Changing a nanobody against a Paracoccus cupin protein

The target is a cupin type-1 domain-containing protein from Paracoccus.

Target sequence: MSAPLLYSNVTPMRGEAAAQWFITTFAVNGWSGAWRGPIDEAPHYHLNSHKVLGIFEGEADLQFGGPGGQVLRVRAGDVVVIAAGLAHAMIAASDPFEAIGATPGGLRPDLHYGGGAPAPAPLRPRADPVLGPGRGFVA

Starting nanobody, numbered sequentially rather than by an antibody scheme: EVQLVESGGGLVQTGDSLRLSCAASGSTSSSYTWAWFRQAPGKQRELVARVYFRGYTYYADFAKVRFTISRDTAKQTVYLQMSSLRPEDTAVYYCAVRTIGNTYWGQGTQVTVSS

Co-folded model of the target and the binder:
Amino acid sequence: MSAPLLYSNVTPMRGEAAAQWFITTFAVNGWSGAWRGPIDEAPHYHLNSHKVLGIFEGEADLQFGGPGGQVLRVRAGDVVVIAAGLAHAMIAASDPFEAIGATPGGLRPDLHYGGGAPAPAPLRPRADPVLGPGRGFVA
Amino acid sequence: EVQLVESGGGLVQTGDSLRLSCAASGSTSSSYTWAWFRQAPGKQRELVARVYFRGYTYYADFAKVRFTISRDTAKQTVYLQMSSLRPEDTAVYYCAVRTIGNTYWGQGTQVTVSS
Repeated sequence: MSAPLLYSNVTPMRGEAAAQWFITTFAVNGWSGAWRGPIDEAPHYHLNSHKVLGIFEGEADLQFGGPGGQVLRVRAGDVVVIAAGLAHAMIAASDPFEAIGATPGGLRPDLHYGGGAPAPAPLRPRADPVLGPGRGFVA
Repeated sequence: EVQLVESGGGLVQTGDSLRLSCAASGSTSSSYTWAWFRQAPGKQRELVARVYFRGYTYYADFAKVRFTISRDTAKQTVYLQMSSLRPEDTAVYYCAVRTIGNTYWGQGTQVTVSS
């Protein structure tokens, strides 16, 4: 998969209410180990795990697949699901910008810098982090 | 709005060095993502180098060894130090700044490298 899944405005909540909504929603769907913070600006990817991000404050432009790749604007209320091996970078962001991150089974994502690489046999999650079983990322 | 003015281009010989500059004015962000692109006649514009708003740098393969991007945040200026120039580096070089939802471009500066 050469592009992320973007779910726009999945909750009307903002700030801490949205952060808690994301933590709970992702965890119910098996995406746990939640953490908060900014996104690494450098192009980077994870080989051991997929990642979901829930934006609860601000907005950013995220670039996928390396420096010539697709740019998607994300804002509070949005969710983006990033497959293992897909490079992503934060090339512009508001101040503040905050997101909740989570992974299938709470795996700690490894960190690789660069334009991406094929992930060897990536762990298939049981459910989409927002839509649940049989939908979206796991359809 | 961000306005960008490039300078430092010109005619040089193979093997020479050249430093391009690009100054930003208008909008007041001190944390721009800056880039240099180039476009040779008949070719598509291509990324040369980028410095992200927290300082990470990226180089296209052709630029990794010979070019250095840097910035001076106090002067709102980005630089491209080019060394060991070759005729295939002949192009119009463009400065770009990325903000949320917008890319701003300079007018371009011509670099011509003679044999």

All structures and binding outcomes here are computed predictions, not lab measurements.

1. Does Y52->H/Y56->S improve predicted binding? Result: No, it makes it far worse. In the parent sequence, both CDR2 tyrosines rest against target E41 and P43, and Y52 also reaches target I91. The variant has no reliable pose, perhaps because smaller, polar side chains cover this patch poorly.

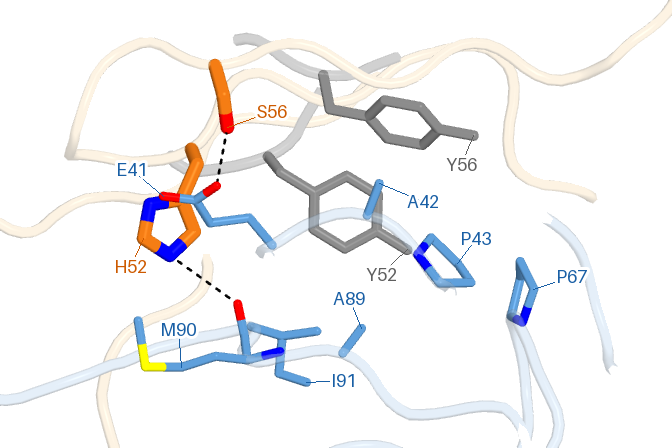
Y52->H/Y56->S near target E41, P43 and I91, with old side chains gray, new ones orange and target residues blue. In every panel, a dashed line is a polar contact in that particular model; the text follows the consensus of the predictions, so the two can differ.

2. After F53->V/G55->A/Y56->W/I100->P, how does the binder compare with the parent sequence? Result: It is predicted to bind much worse. The three original CDR2 residues hydrogen-bond to target E41 through their backbones, while I100 in CDR3 lies against target A92 to S94. With four changes and no dependable pose, the cause stays open.

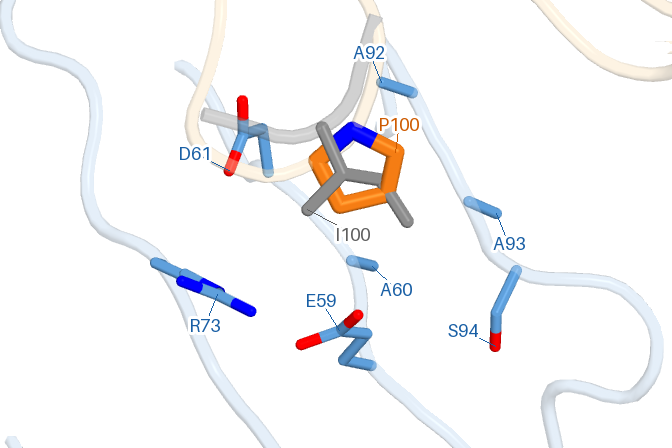
I100->P beside target E59, R73 and A92 to S94.

3. Does Y56->Q/T57->I/R98->H/I100->L tend to improve or spoil binding? Result: It improves predicted binding and becomes the parent sequence. Q56 gives up target P43 but adds hydrogen bonds to the target backbone at E41 and A42. L100 keeps isoleucine's contacts and adds target A60. H98 loses arginine's salt bridge to target D61, and position 57 makes no lasting contact either way. No single change can take the credit, but the salt bridge appears dispensable.

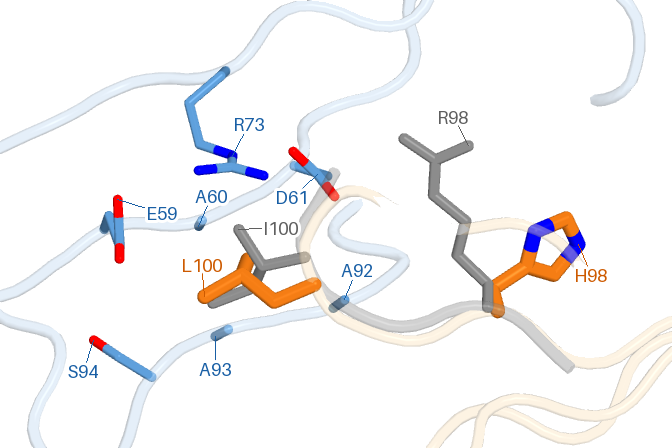
I100->L/R98->H near target A60, D61 and R73.

4. Does Y32->F/T103->E improve predicted binding? Result: Yes, and both changes carry forward. CDR1 loses a hydroxyl and CDR3 gains a negative charge. Neither position consistently touches the target before or after, so contacts don't explain the gain.

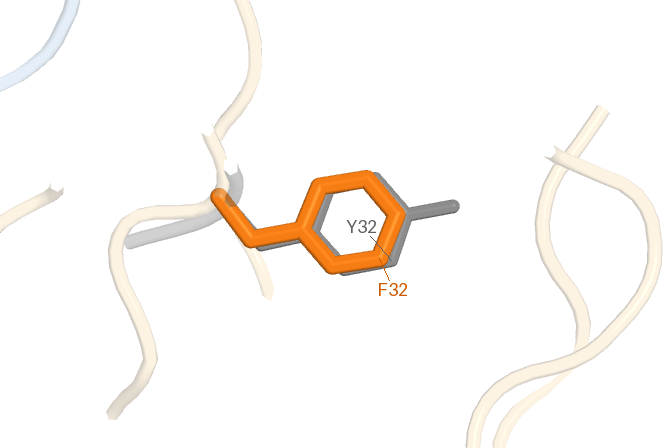
Y32->F, with no target residue close enough to draw.

5. How does the binder fare after T33->M/Y52->K/F53->Y/R54->Y? Result: Predicted binding falls sharply. In CDR1, T33 hydrogen-bonds to the backbone of target I91, whose greasy side chain suits the binder's neighboring Y52 and F53. The variant cannot be placed with confidence. Removing threonine's hydroxyl and bringing in a charged lysine may both contribute.

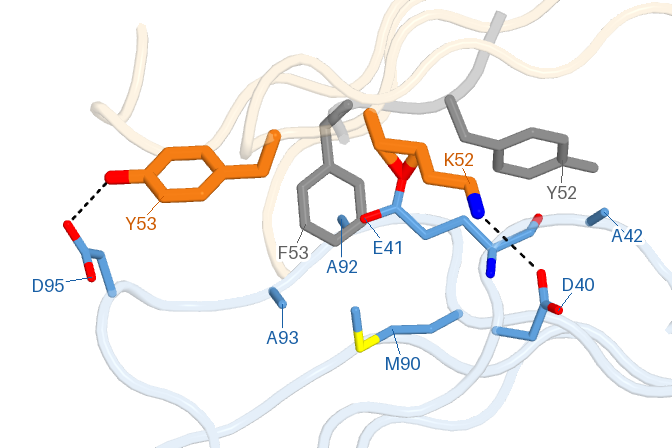
Y52->K/F53->Y near target E41, M90 and A92.

6. Is Y58->H/L100->F likely to help or hurt binding? Result: It is predicted to hurt badly. Y58 in CDR2 lies against target P43 and P67, and prolines pair well with aromatic rings. No convincing pose emerges. Histidine may cover the prolines less well, or phenylalanine may crowd the leucine site beside target A92.

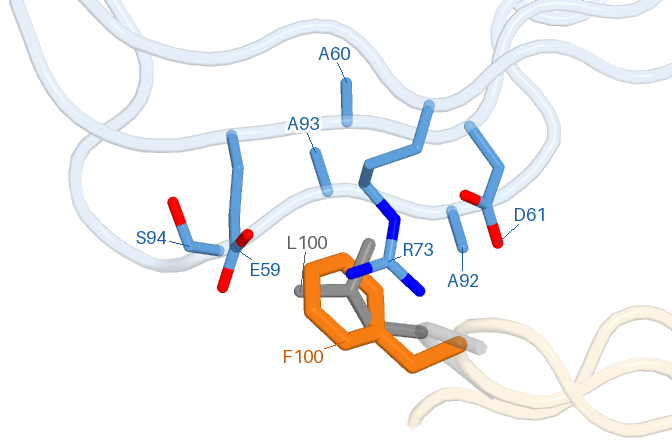
L100->F beside target A60, R73 and A92.

7. Does F53->L/G101->D strengthen predicted binding? Result: No, it weakens it greatly. F53 covers target M90 to A93, and the backbone of G101 hydrogen-bonds to target D61. The new pose is uncertain, but an aspartate so near that acidic residue could be repelled.

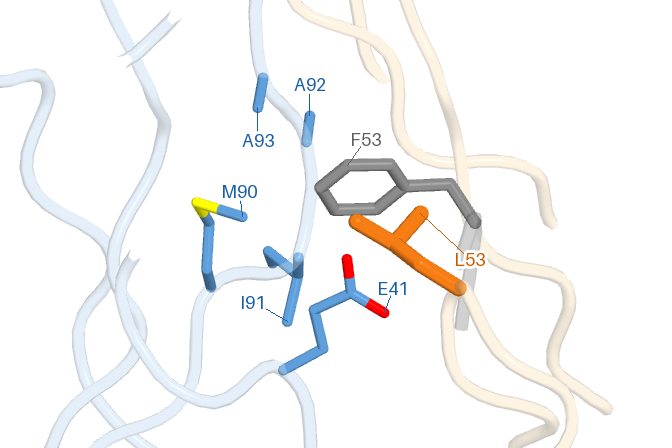
F53->L beside target E41 and M90 to A93.

8. With L100->Y/G101->Y, how does the binder compare with the parent sequence? Result: It is expected to bind far worse. The original CDR3 pair sits close against the target strands carrying D61 and A92. Two large rings may not fit there, though there is no trustworthy pose to confirm this.

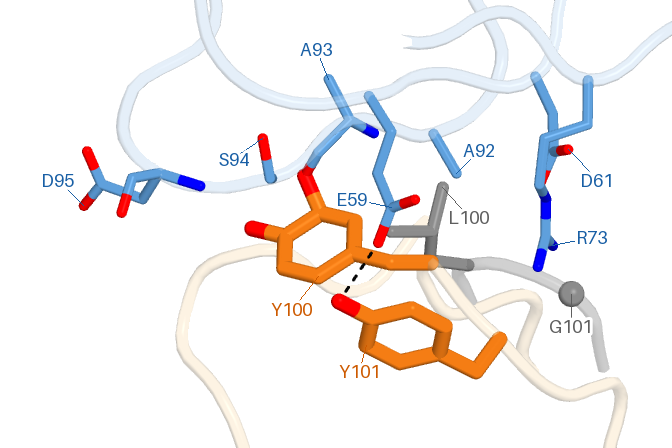
L100->Y/G101->Y near target D61, R73 and S94.

9. Does Q56->Y/N102->G tend to improve or spoil binding? Result: It improves predicted binding and becomes the parent sequence. The restored tyrosine trades glutamine's extra hydrogen bonds for contact with target P43, while position 102 makes no stable contact before or after. Elsewhere, H98 settles against target D61 and the L100 backbone bonds to target R73, although Y52, Y58 and L100 each shed a contact. The gain could come from the ring, from glycine letting CDR3 adjust, or both.

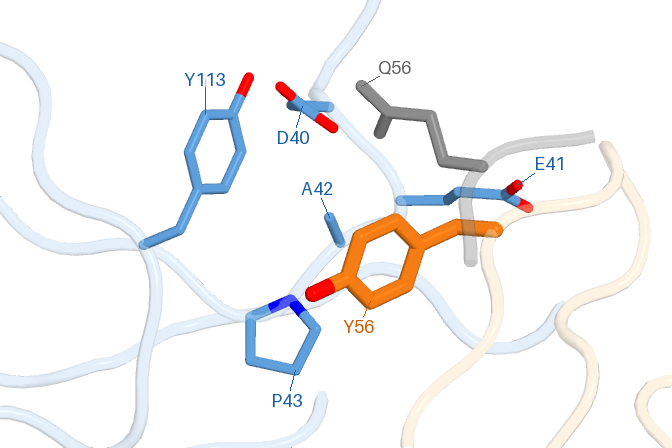
Q56->Y beside target E41, A42 and P43.

10. Does R50->I/Y52->R/F53->L/Y58->N improve predicted binding? Result: No, it makes it far worse. The nonpolar I50 loses arginine's hydrogen bonds to target Q63 and the target P67 backbone, and N58 also lets go of that proline. L53 loses target E41 and M90. R52 bonds to the backbone of target E41, apparently too little to compensate.

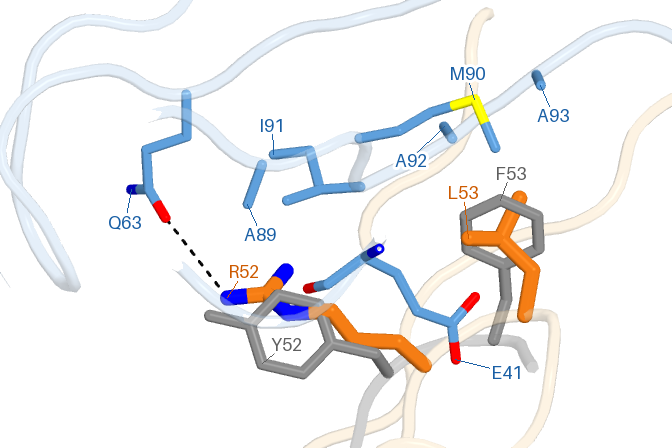
F53->L/Y52->R near target E41, M90 and I91.

11. Following Y52->K/Y58->T, where does the binder stand? Result: Its predicted binding is far below the parent's. The changes remove the rings that meet target P43, I91 and P67, and no clear pose remains. Flexible lysine and short threonine probably cannot supply the same broad surfaces.

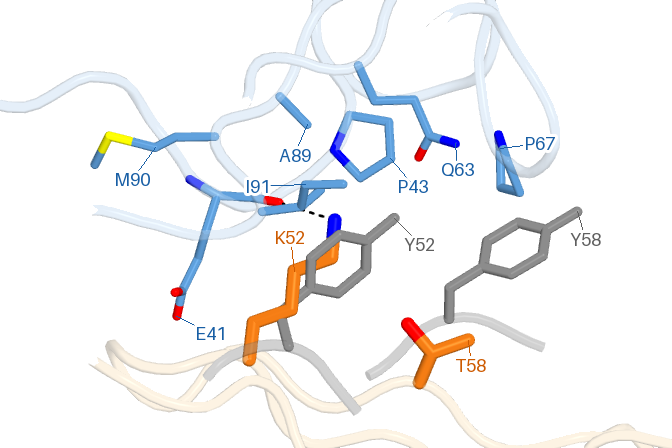
Y52->K/Y58->T near target P43, P67 and I91.

12. Should we expect F53->H/Y58->R to help or harm binding? Result: It harms predicted binding severely. The binder adopts a different pose. H53 leaves the target's M90 to A93 stretch for its P38 and E41, and R58 swaps target P67 for a salt bridge with target E57. These new contacts seem a poor exchange for the original nonpolar fit.

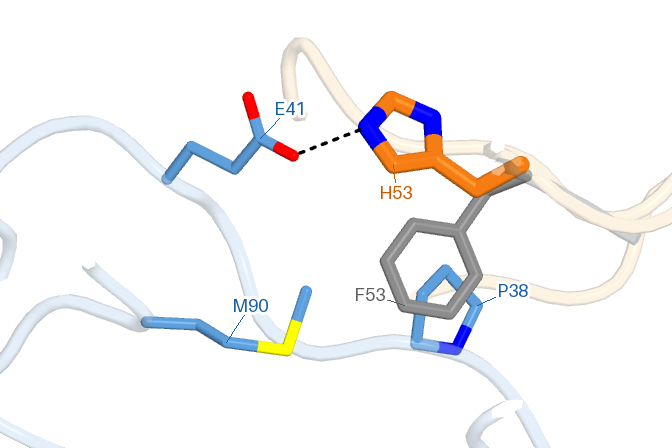
F53->H near target P38, E41 and M90, with the old binder laid onto the new pose.

13. Does Y52->H/Y56->Q improve predicted binding? Result: No, it is much weaker. H52 gains hydrogen bonds to target E41 and M90, and Q56 gains one to target D40. However, both lose target P43, and the F53 backbone loses target E41. Q56 was tolerated in variant 3, which casts suspicion on H52 without isolating it.

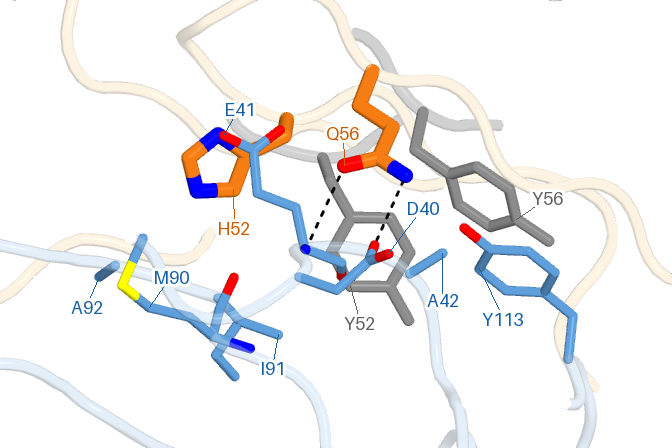
Y52->H/Y56->Q near target D40, E41 and M90.

14. After Y52->I/G55->Y, how does the binder compare with the parent sequence? Result: It is predicted to bind far worse. I52 keeps target E41 and I91 but falls short of target P43. Y55 only grazes target E41, and the backbone bonds from binder positions 53 and 55 to it disappear. Glycine may permit a turn that tyrosine disfavors.

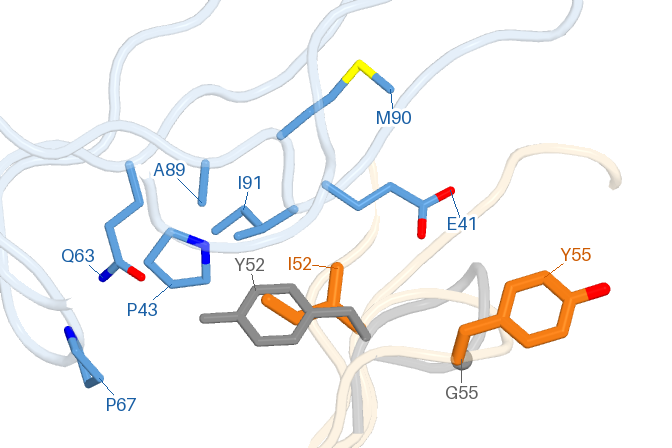
Y52->I/G55->Y near target E41, P43 and I91.

15. Does F53->L/H98->Y tend to improve or spoil binding? Result: It tends to spoil it in the prediction. L53 keeps its backbone bond to target E41 but no longer touches target M90 or I91. Y98 retains target I91 while losing histidine's hydrogen bond to target D61. Either loss could matter.

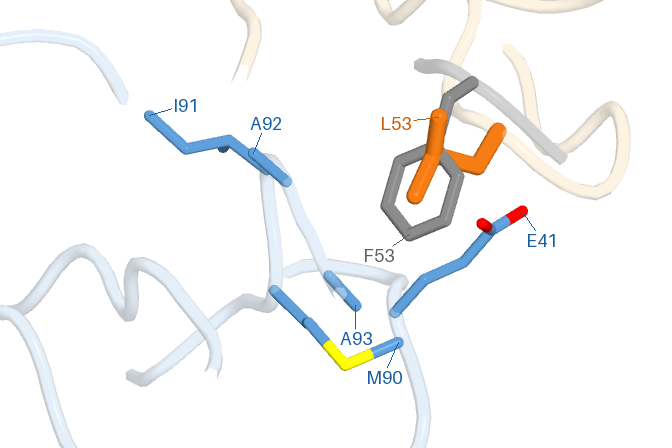
F53->L beside target M90, I91 and A92.

16. Does T33->I/F53->M strengthen predicted binding? Result: No, it drops steeply. I33 still touches target I91 but has no hydroxyl to bond with its backbone. M53 loses the ring's packing along target M90 to A93, and the binder's G55 and Y56 release target E41. The disturbance thus seems to spread along CDR2.

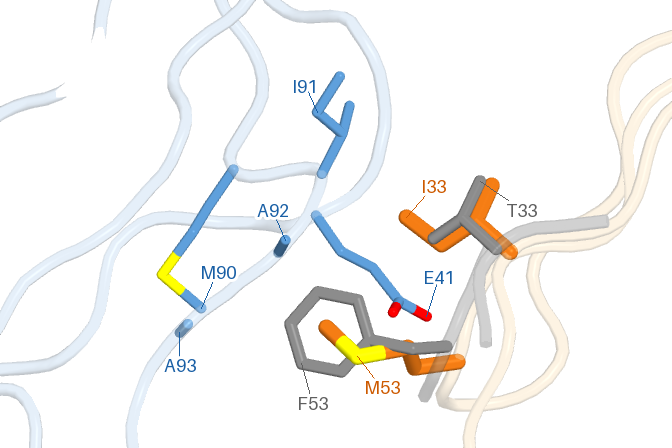
F53->M/T33->I near target E41 and M90 to A93.

17. How does Y52->F/F53->L compare with the parent sequence? Result: It is predicted to bind worse. F52 keeps tyrosine's packing partners, while L53 loses target A93 and R50 loses its bond to target P67. New hydrogen bonds from the binder's S31 and R54 apparently don't make up the difference. Keeping a six-membered ring at 52 may be why this decline is milder than with other replacements there.

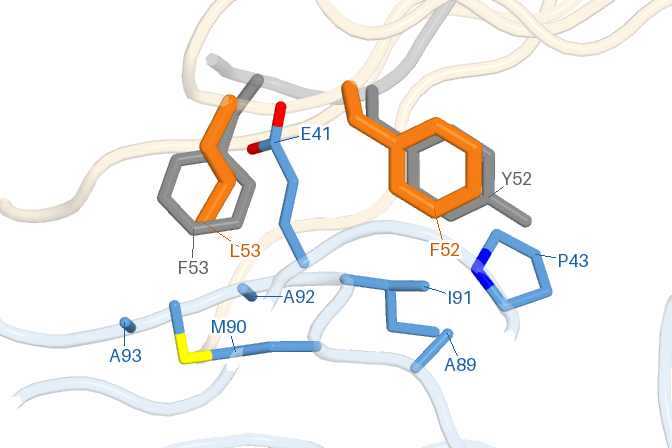
F53->L/Y52->F near target P43, I91 and A93.

18. Is F53->L/L100->G likely to help or hurt binding? Result: It is predicted to hurt greatly. F53 and L100 both press against target A92 and A93, and L100 also meets target A60, R73 and S94. The variant finds no reliable pose, plausibly because shrinking both side chains leaves this surface uncovered.

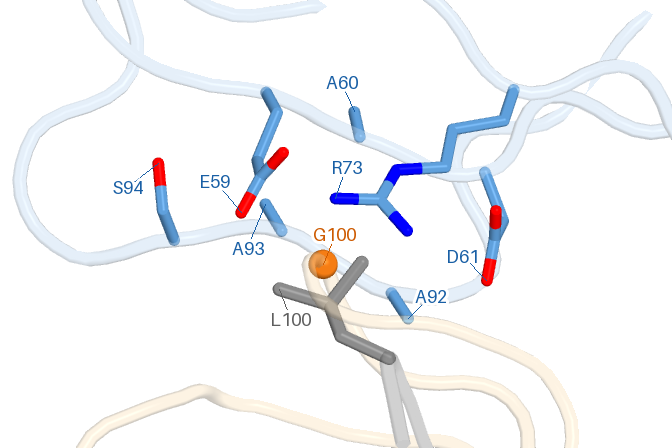
L100->G beside target A60, R73 and A92 to S94.

The best design is variant 9, which is predicted to bind far better than the start and has a confidently modelled interface. It carries Y32->F/T57->I/R98->H/I100->L/N102->G/T103->E.

Final sequence: EVQLVESGGGLVQTGDSLRLSCAASGSTSSSFTWAWFRQAPGKQRELVARVYFRGYIYYADFAKVRFTISRDTAKQTVYLQMSSLRPEDTAVYYCAVHTLGGEYWGQGTQVTVSS

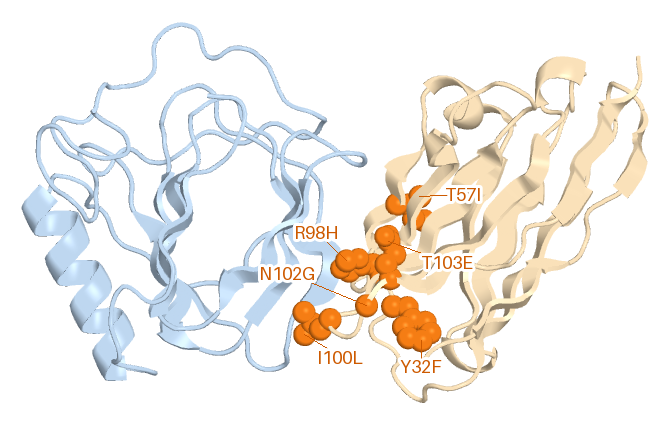
The final complex, with the target pale blue, the binder pale orange and side chains that differ from the start as orange spheres.

The predictions favor a CDR2 whose backbone, from positions 53 to 56, hydrogen-bonds to target E41, with glycine at 55. Around it they favor aromatic rings: Y52 and Y56 against target P43, F53 along target M90 to A93, and Y58 on target P67. Hydrogen bonds come from the small hydroxyl side chain of T33 to the target I91 backbone, and from the long R50 to target Q63 and P67. In CDR3, the favored combination is a medium aliphatic residue at 100, with histidine at 98 and glycine at 101 both bonding to target D61.

The predictions disfavor replacing the rings at 52, 53 and 58 with smaller or charged residues, enlarging glycines 55 and 101, and putting glycine, proline or an aromatic residue at 100. Because every variant combines changes, each of these preferences is an inference from the overall pattern.